Substitutions in a nanobody against a myxococcal Hpt domain-containing protein

Target, an Hpt domain-containing protein from Myxococcia: MSERKPPIRSTQEDVPDLVQAIDRFVIGLAERIDAIQDAELQASLAELGRLAGALAGDADRLGYPGLALVARNAVSASTDGKRDAVQDAVVELTEIAQRVRQGHRGAA

Starting nanobody, numbered sequentially along the chain: DVQLQASGGGSVQAGGSLRLSCVASQNNVLSKLAGWYRQVPGSQRERVALILDRYVLFAGSVEGRFTISRDNAKNSIYLQMNNLKPEDSAVYYCRADSEYDYWGQGTQVTVSS

Predicted complex (target, then binder):
């Protein structure tokens, strides 16, 4: 099925006090996803959970509830300790982070 | 319209090898998230191998036996499957995820004991 995946914009993008924080979050998002992937490759599930939990908190605050939900799913998978479930959660995180970056125009 | 064409399936004896290919009809379709899933009738489709830039991962059941590669010049990805087991029998689908989520039509792999 080849339907276009919609970009994801912040629900807080019109809040002036958050504009700079949202921009920094999106610009730094790729590095945070890289760190989570590295933790998965090293089987460092506690570190993965810490990184995903911090990501979830920031995503909630900055108006990315879908990203926050997926990040919490990664935390839950890391707690369950099932390697394939953690991998699936990290893939889902990677996918939704791409849509967040596509939805942000501040970098261009 | 973008198409993913999977090929290379077939029947082999346990312990044998197969190489699957997936070719995209346009550039930059397989250059981001791309890889392979498989499905046995009556079961959910499962991830086999994915390549996401520098992050390459395999399902635990195939780790050490399968490898994935990407050739951007040929708009292709490949799955090398070694030491095949009967439980690897399935329809294998290639996937690409960027602005769109693309799936190939699948190629049958049958491993007999």
């Amino acid at each position: 099925m080849s339907e276009r995946k919609p970009p994801i914009r912040s629900t807080q993008e019109d809040v002036p006090d958050l504009v700079q924080a949202i921009d920094r979050f999106v610009i730094g998002l790729a590095e945070r996803i890289d760190a989570i992937q590295d933790a998965e490759l090293q089987a460092s599930l506690a570190e993965l959970g810490r990184l995903a939990g911090a990501l979830a908190g920031d995503a909630d605050r900055l108006g990315y509830p879908g990203l926050a939900l997926v990040a919490r799913n990664a935390v839950s998978a890391s707690t369950d300790g099932k390697r394939d479930a953690v991998q699936d959660a990290v893939v889902e995180l990677t996918e939704i982070a791409q849509r967040v970056r596509q939805g942000h125009r501040g970098a261009a | 319209d973008v198409q993913l064409q999977a090929s290379g399936g077939g029947s082999v004896q346990a312990g044998g090898s197969l190489r699957l290919s997936c070719v995209a009809s346009q550039n930059n379709v397989l250059s981001k998230l791309a890889g392979w899933y498989r499905q046995v009738p009556g079961s959910q489709r499962e991830r086999v191998a994915l390549i996401l830039d520098r992050y390459v991962l395999f399902a635990g059941s195939v780790e050490g036996r399968f490898t994935i590669s990407r050739d951007n010049a040929k708009n292709s990805i490949y799955l090398q499957m070694n030491n095949l087991k009967p439980e690897d029998s399935a329809v294998y689908y290639c996937r690409a995820d960027s602005e769109y989520d693309y799936w190939g039509q699948g190629t049958q792999v049958t491993v007999s004991s």

All structures and changes in binding described here are computed predictions, not measurements.

1. Variant F58H is predicted to behave as a binder equivalent to the parent, the best design so far. This CDR2 residue hydrogen-bonds to target Q87 through its backbone, and histidine keeps that bond. The side chain appears to matter little, and the parent is unchanged.

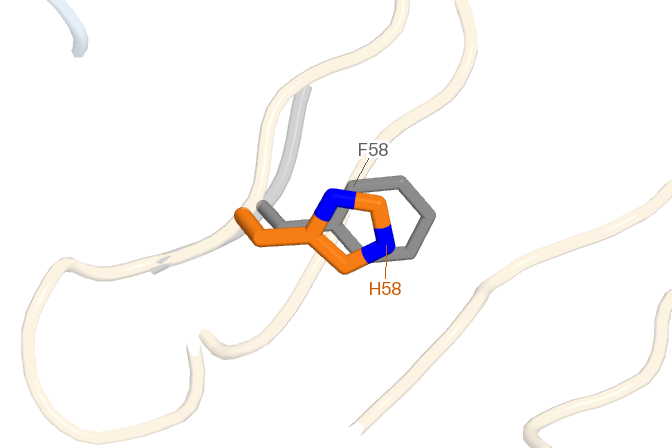
The F58H site, with no target residue near enough to draw; close-ups show the old side chain in gray, the new one in orange and target residues in blue. Each close-up shows one of several predicted models, with close polar atoms joined by dashes; the text counts only contacts that most of the models share.

2. In the L50T variant, predicted recognition of the target is poorer. L50 in CDR2 rests against target V91, which the shorter, more polar threonine only grazes. Binder L33 gains contact with target T94, and binder D97 with target E95, but these apparently cannot replace the hydrophobic fit. Leucine stays.

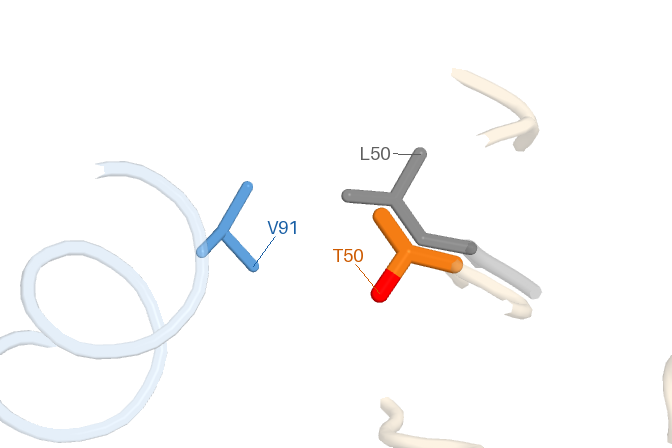
L50T beside target V91.

3. Checked in silico, D101N looks neutral for binding. D101 in CDR3 lies against target K5, whereas asparagine only brushes target M1, S2 and E3. Binder R95 also ceases to sit near the like-charged K5, so a lost contact and a relieved repulsion may offset each other. The substitution is not kept.

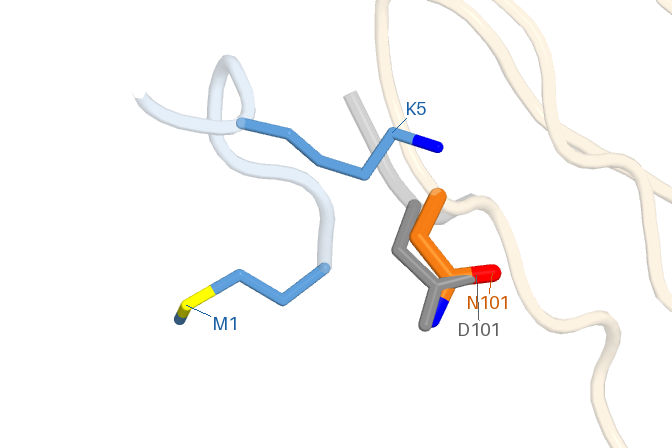
D101N with target M1 and K5.

4. For L57K, the predicted result is much worse binding. L57 in CDR2 covers target Q87 and V91, and with lysine the complex cannot be modelled reliably. A charged group is plausibly a poor replacement for leucine beside the nonpolar V91. The parent stands.

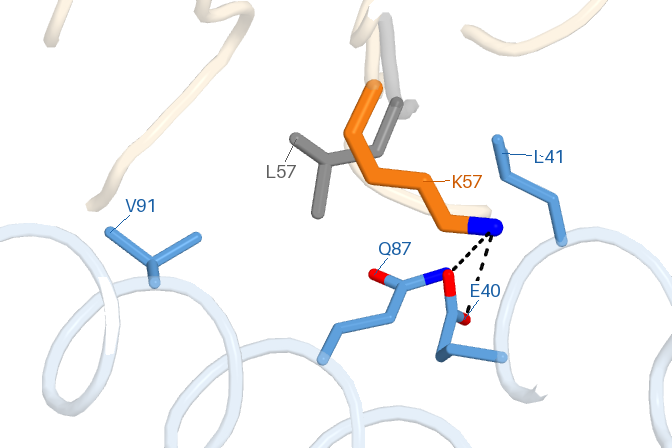
L57K with target E40, L41, Q87 and V91.

5. Against the target, the A59S variant is predicted to perform on par with the parent. Both alanine and serine at this CDR2 position make only glancing contact with target D84 and Q87. The added hydroxyl finds no partner on the target, and alanine is retained.

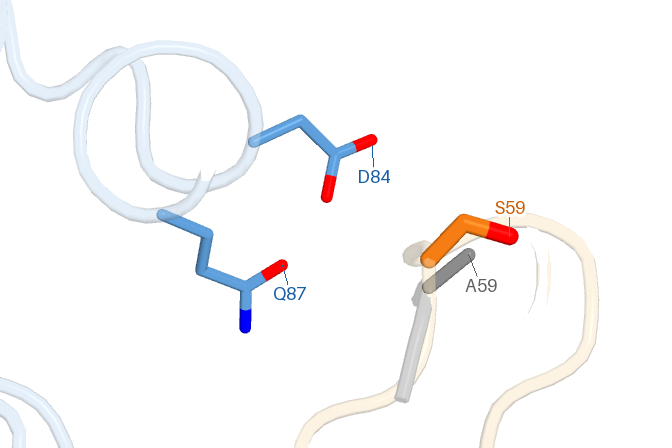
A59S near target D84 and Q87.

6. Variant R95L is predicted to behave as a severely compromised binder. Binder R95, in CDR3, forms a salt bridge with target E95, despite lying near the positive target K5. Leucine cannot pair with a carboxylate, and no dependable pose emerges. The bridge seems worth more than the repulsion costs, and arginine stays.

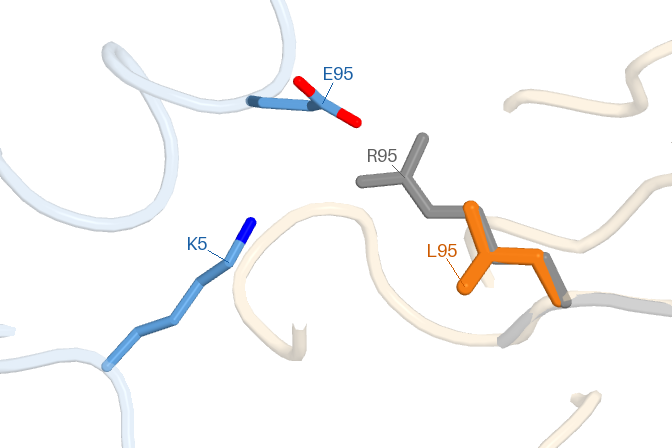
R95L laid onto the parent's pose, with target K5 and E95.

7. In the F58Y variant, modelled recognition of the target is intact. Tyrosine preserves the backbone hydrogen bond to target Q87 and adds nothing further. As with histidine, changing the ring seems to matter little when the main chain makes the contact. F58 remains.

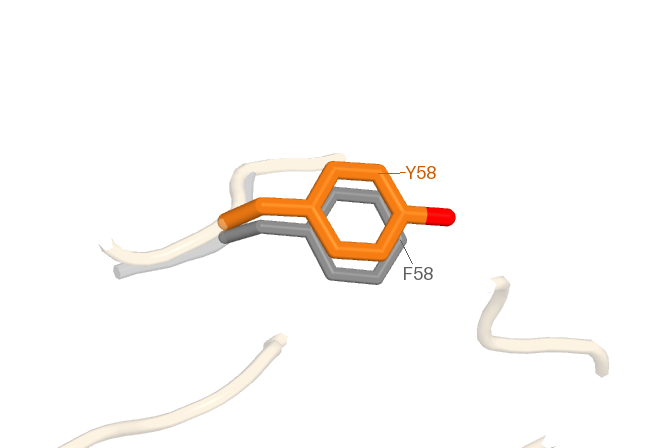
The F58Y site, with no target residue near enough to draw.

8. Evaluated computationally, L57R looks like a step down in binding. Arginine keeps contact with target Q87 but leaves V91 for L41 and a salt bridge with E40. Binder R47 shifts from target Q87 to V91, and binder G60 loses its backbone hydrogen bond to target D84. CDR3 gains backbone hydrogen bonds to target E3 and Q102, yet the new polar contacts apparently do not repay the disturbance around Q87 and V91. Leucine is kept.

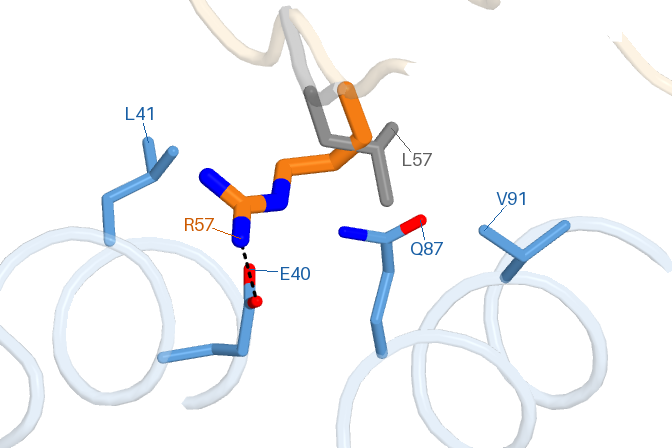
L57R with target E40, L41, Q87 and V91.

9. For L33F, the expected result is better binding. L33 in CDR1 lies against target E95, and phenylalanine keeps this contact while extending to V91. The larger ring probably buries more of the nonpolar helix surface that binder L50 and L57 already touch. This variant becomes the parent.

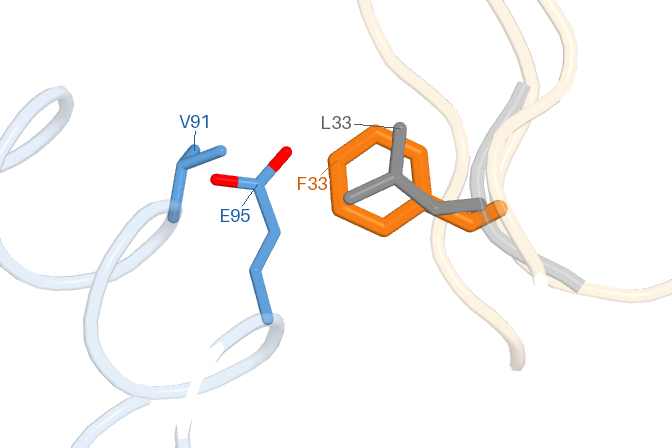
L33F with target V91 and E95.

10. Against the target, the L52G/E99Y variant is predicted to perform far worse than the parent. L52 in CDR2 lightly touches target V91 and T94, while E99 in CDR3 makes a salt bridge with target R4 and a main-chain hydrogen bond with K5. Glycine may loosen CDR2 and tyrosine removes the charge, but the variant has no credible pose and neither substitution can be singled out. Both are dropped.

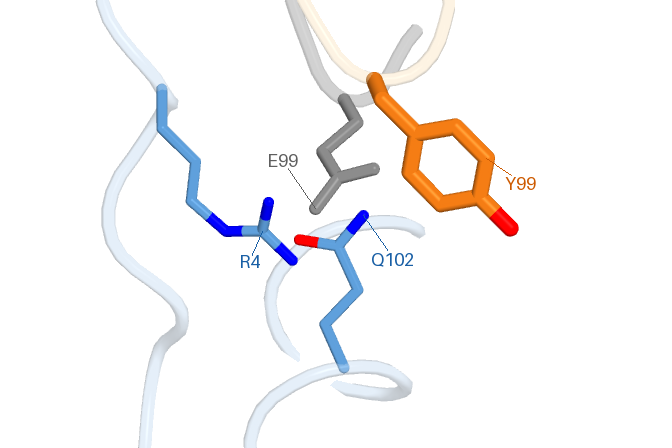
E99Y laid onto the parent's pose, with target R4 and Q102.

11. Variant D97K/D101N is predicted to behave as a greatly weakened binder. In the parent's CDR3, D97 forms a salt bridge with target K5 while lying near the like-charged target E95, and the D101 backbone hydrogen-bonds to target S2. The variant cannot be placed with confidence. A lysine facing K5 is the natural suspect, since D101N alone was neutral, although that was in an earlier parent. Neither is kept.

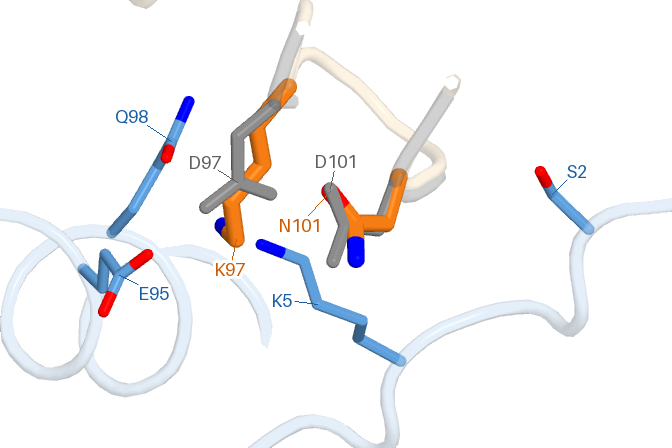
D97K and D101N laid onto the parent's pose, with target S2, K5, E95 and Q98.

12. In the Y102L variant, predicted recognition of the target is undiminished. Leucine, at the end of CDR3, leans on target S2 as tyrosine does, so this contact does not seem to require a ring. Elsewhere, binder R54 gains a salt bridge with target D34 without evident benefit. Tyrosine is retained.

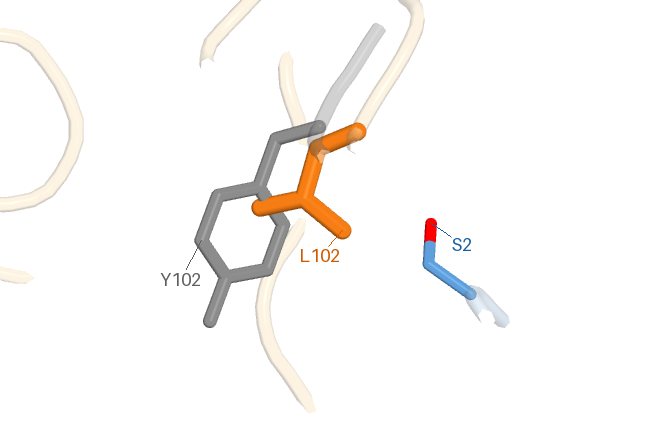
Y102L beside target S2.

13. Checked in silico, E99N/D101N looks like a major setback for binding. The parent uses E99 to pair with target R4, and the backbones of E99 and D101 to hold target K5 and S2. Amides could in principle keep those backbone bonds, but no trustworthy pose is found. Removing negative charge from a loop facing R4 and K5 is a plausible cause, though the blame cannot be divided. The parent stands.

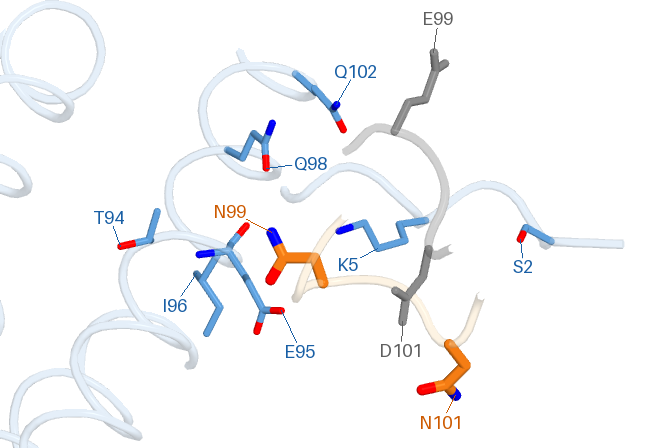
E99N and D101N laid onto the parent's pose, with target residues including S2, K5, E95, Q98 and Q102.

14. For A59W, the predicted result is far weaker binding. Where alanine skims target D84 and Q87, tryptophan hydrogen-bonds to D88 and presses on V91. However, binder R47 loses its hold on target Q87, and binder L57 loses V91. Binder F33 gains target T94, while binder D53 nears the like-charged target D34. Since serine was tolerated, the bulky indole probably crowds out its neighbors. Alanine stays.

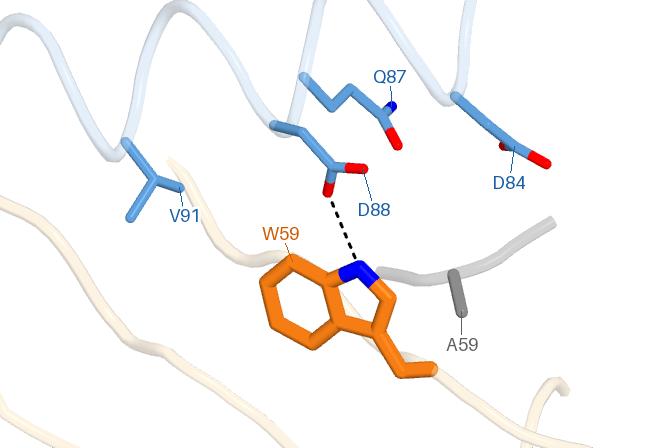
A59W with target D84, Q87, D88 and V91.

15. Against the target, the L57Q/E99L variant is predicted to perform worse than the parent. Q57 hydrogen-bonds to the backbone of target Q87 but gives up V91. L99 keeps the main-chain bond to target K5 and touches Q102, but loses R4 and its salt bridge. In the framework, E63 gains a salt bridge with target R83, and R47 no longer rests against Q87. Either substitution could be responsible, and both are discarded.

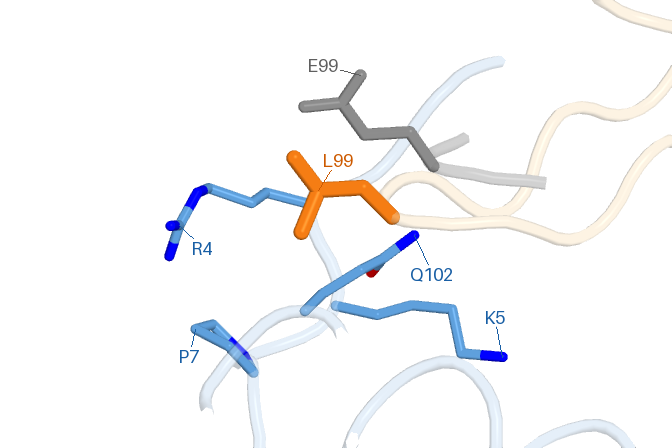
E99L with target R4, K5, P7 and Q102.

16. Variant L52V/Y55W is predicted to behave as an improved binder. In CDR2, W55 keeps tyrosine's contacts with target Q37, E40, L41 and V90, including a hydrogen bond to E40, and also reaches V91. V52 remains peripheral, just touching target Q37 and T94. Binder F33 gains T94, although binder L57 loses V91 and binder D53 approaches target D34. The broader indole may cover this largely nonpolar patch better, but its effect is not isolated from that of valine. Both substitutions enter the parent.

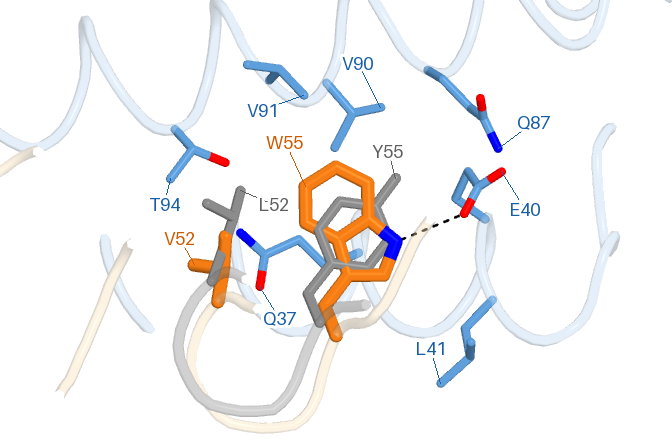
Y55W and L52V with target Q37, E40, L41, Q87, V90, V91 and T94.

17. In the D97S variant, predicted recognition of the target is better. Aspartate forms a salt bridge with target K5 but sits close to the negative target E95. Serine hydrogen-bonds to target K5 and Q98, and its backbone also bonds to Q98. Between opposite charges, a neutral hydroxyl plausibly keeps an attraction while shedding a repulsion, even though binder R95 now lies near K5. The substitution is carried forward.

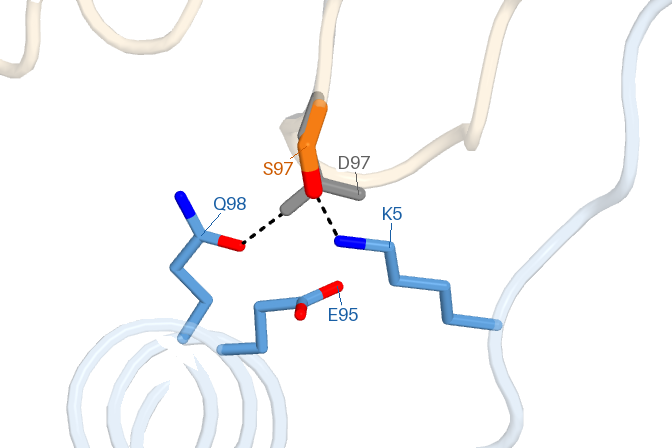
D97S with target K5, E95 and Q98.

18. Evaluated computationally, E99P/Y102F looks like a loss for binding. P99 retains the backbone bond to target K5 and the contact with target Q102, but not the salt bridge with R4. F102 still meets target S2. Binder D101 gains a salt bridge with K5, while binder S97 and S98 lose their hydrogen bonds to it and binder E63 loses target R83. Proline is the likelier cause, given the earlier tolerance of leucine at 102, but this is not tested separately. Neither is kept.

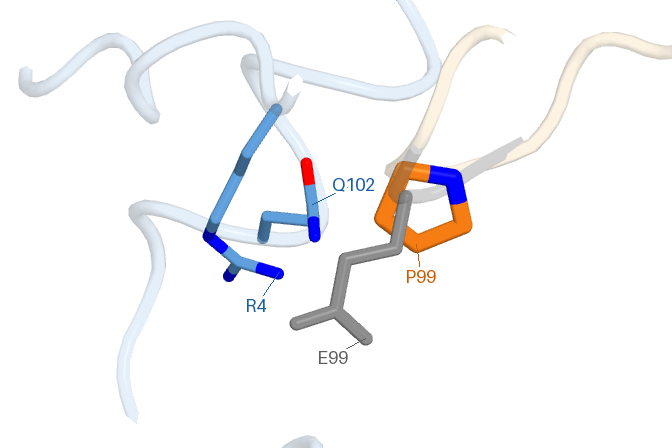
E99P with target R4 and Q102.

19. For Y102E, the expected result is much poorer binding. Tyrosine lies against target S2, and with glutamate no reliable complex is obtained. Leucine served here in an earlier parent, so the difficulty is probably the charge, perhaps because target E3 is nearby. Tyrosine stays.

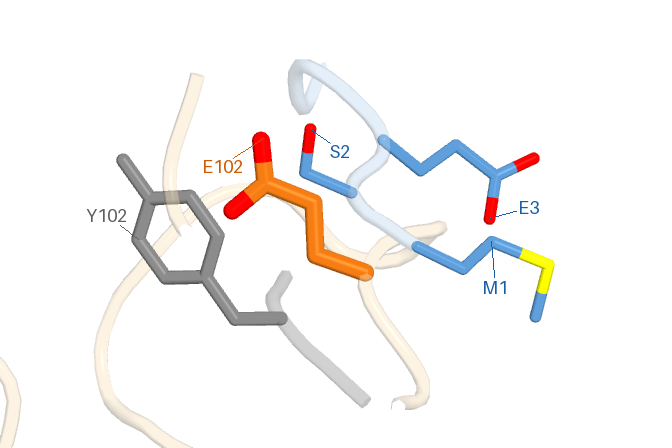
Y102E laid onto the parent's pose, with target M1, S2 and E3.

The best design overall is the parent established by variant 17, carrying L33F, L52V, Y55W and D97S. It has a confidently modelled interface and is predicted to bind far better than the starting nanobody.

Its sequence: DVQLQASGGGSVQAGGSLRLSCVASQNNVLSKFAGWYRQVPGSQRERVALIVDRWVLFAGSVEGRFTISRDNAKNSIYLQMNNLKPEDSAVYYCRASSEYDYWGQGTQVTVSS

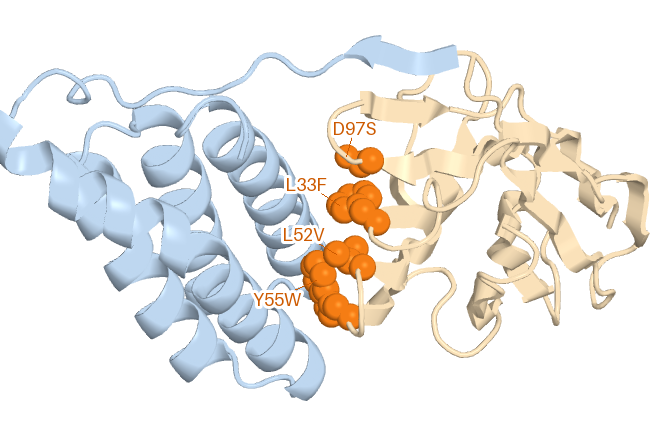
The whole final complex, with the target in pale blue, the binder in pale orange and side chains that differ from the start as orange spheres.

On the target's helices, the predictions favor hydrophobic cover around V91 and the neighboring L41, V90 and T94. The binder supplies this with phenylalanine at 33, leucine at 50 and tryptophan at 55, the last favored together with valine at 52. Leucine at 57, against target Q87, fares better than lysine or arginine. Position 59 should stay small, leaving room for binder R47 to meet Q87, while 58 contributes through its backbone and accepts other rings.

Around this patch, the predictions favor complementary charges. Binder R95 pairs with target E95 and appears especially important, and binder R47, R54 and E63 pair with target D88, D38 and R83, respectively. Along the target's N-terminal segment, CDR3 makes backbone hydrogen bonds and does best with serine at 97 and an uncharged, bulky residue at 102. Glutamate at 99, facing target R4, is worth keeping, although it was only ever replaced alongside another substitution.

The changes to avoid are threonine at 50, positive charge at 57, bulk at 59, loss of the arginine at 95, negative charge at 102 and, less certainly, lysine at 97. In these models, a new salt bridge or hydrogen bond is a poor exchange when it displaces established contacts around target Q87 and V91.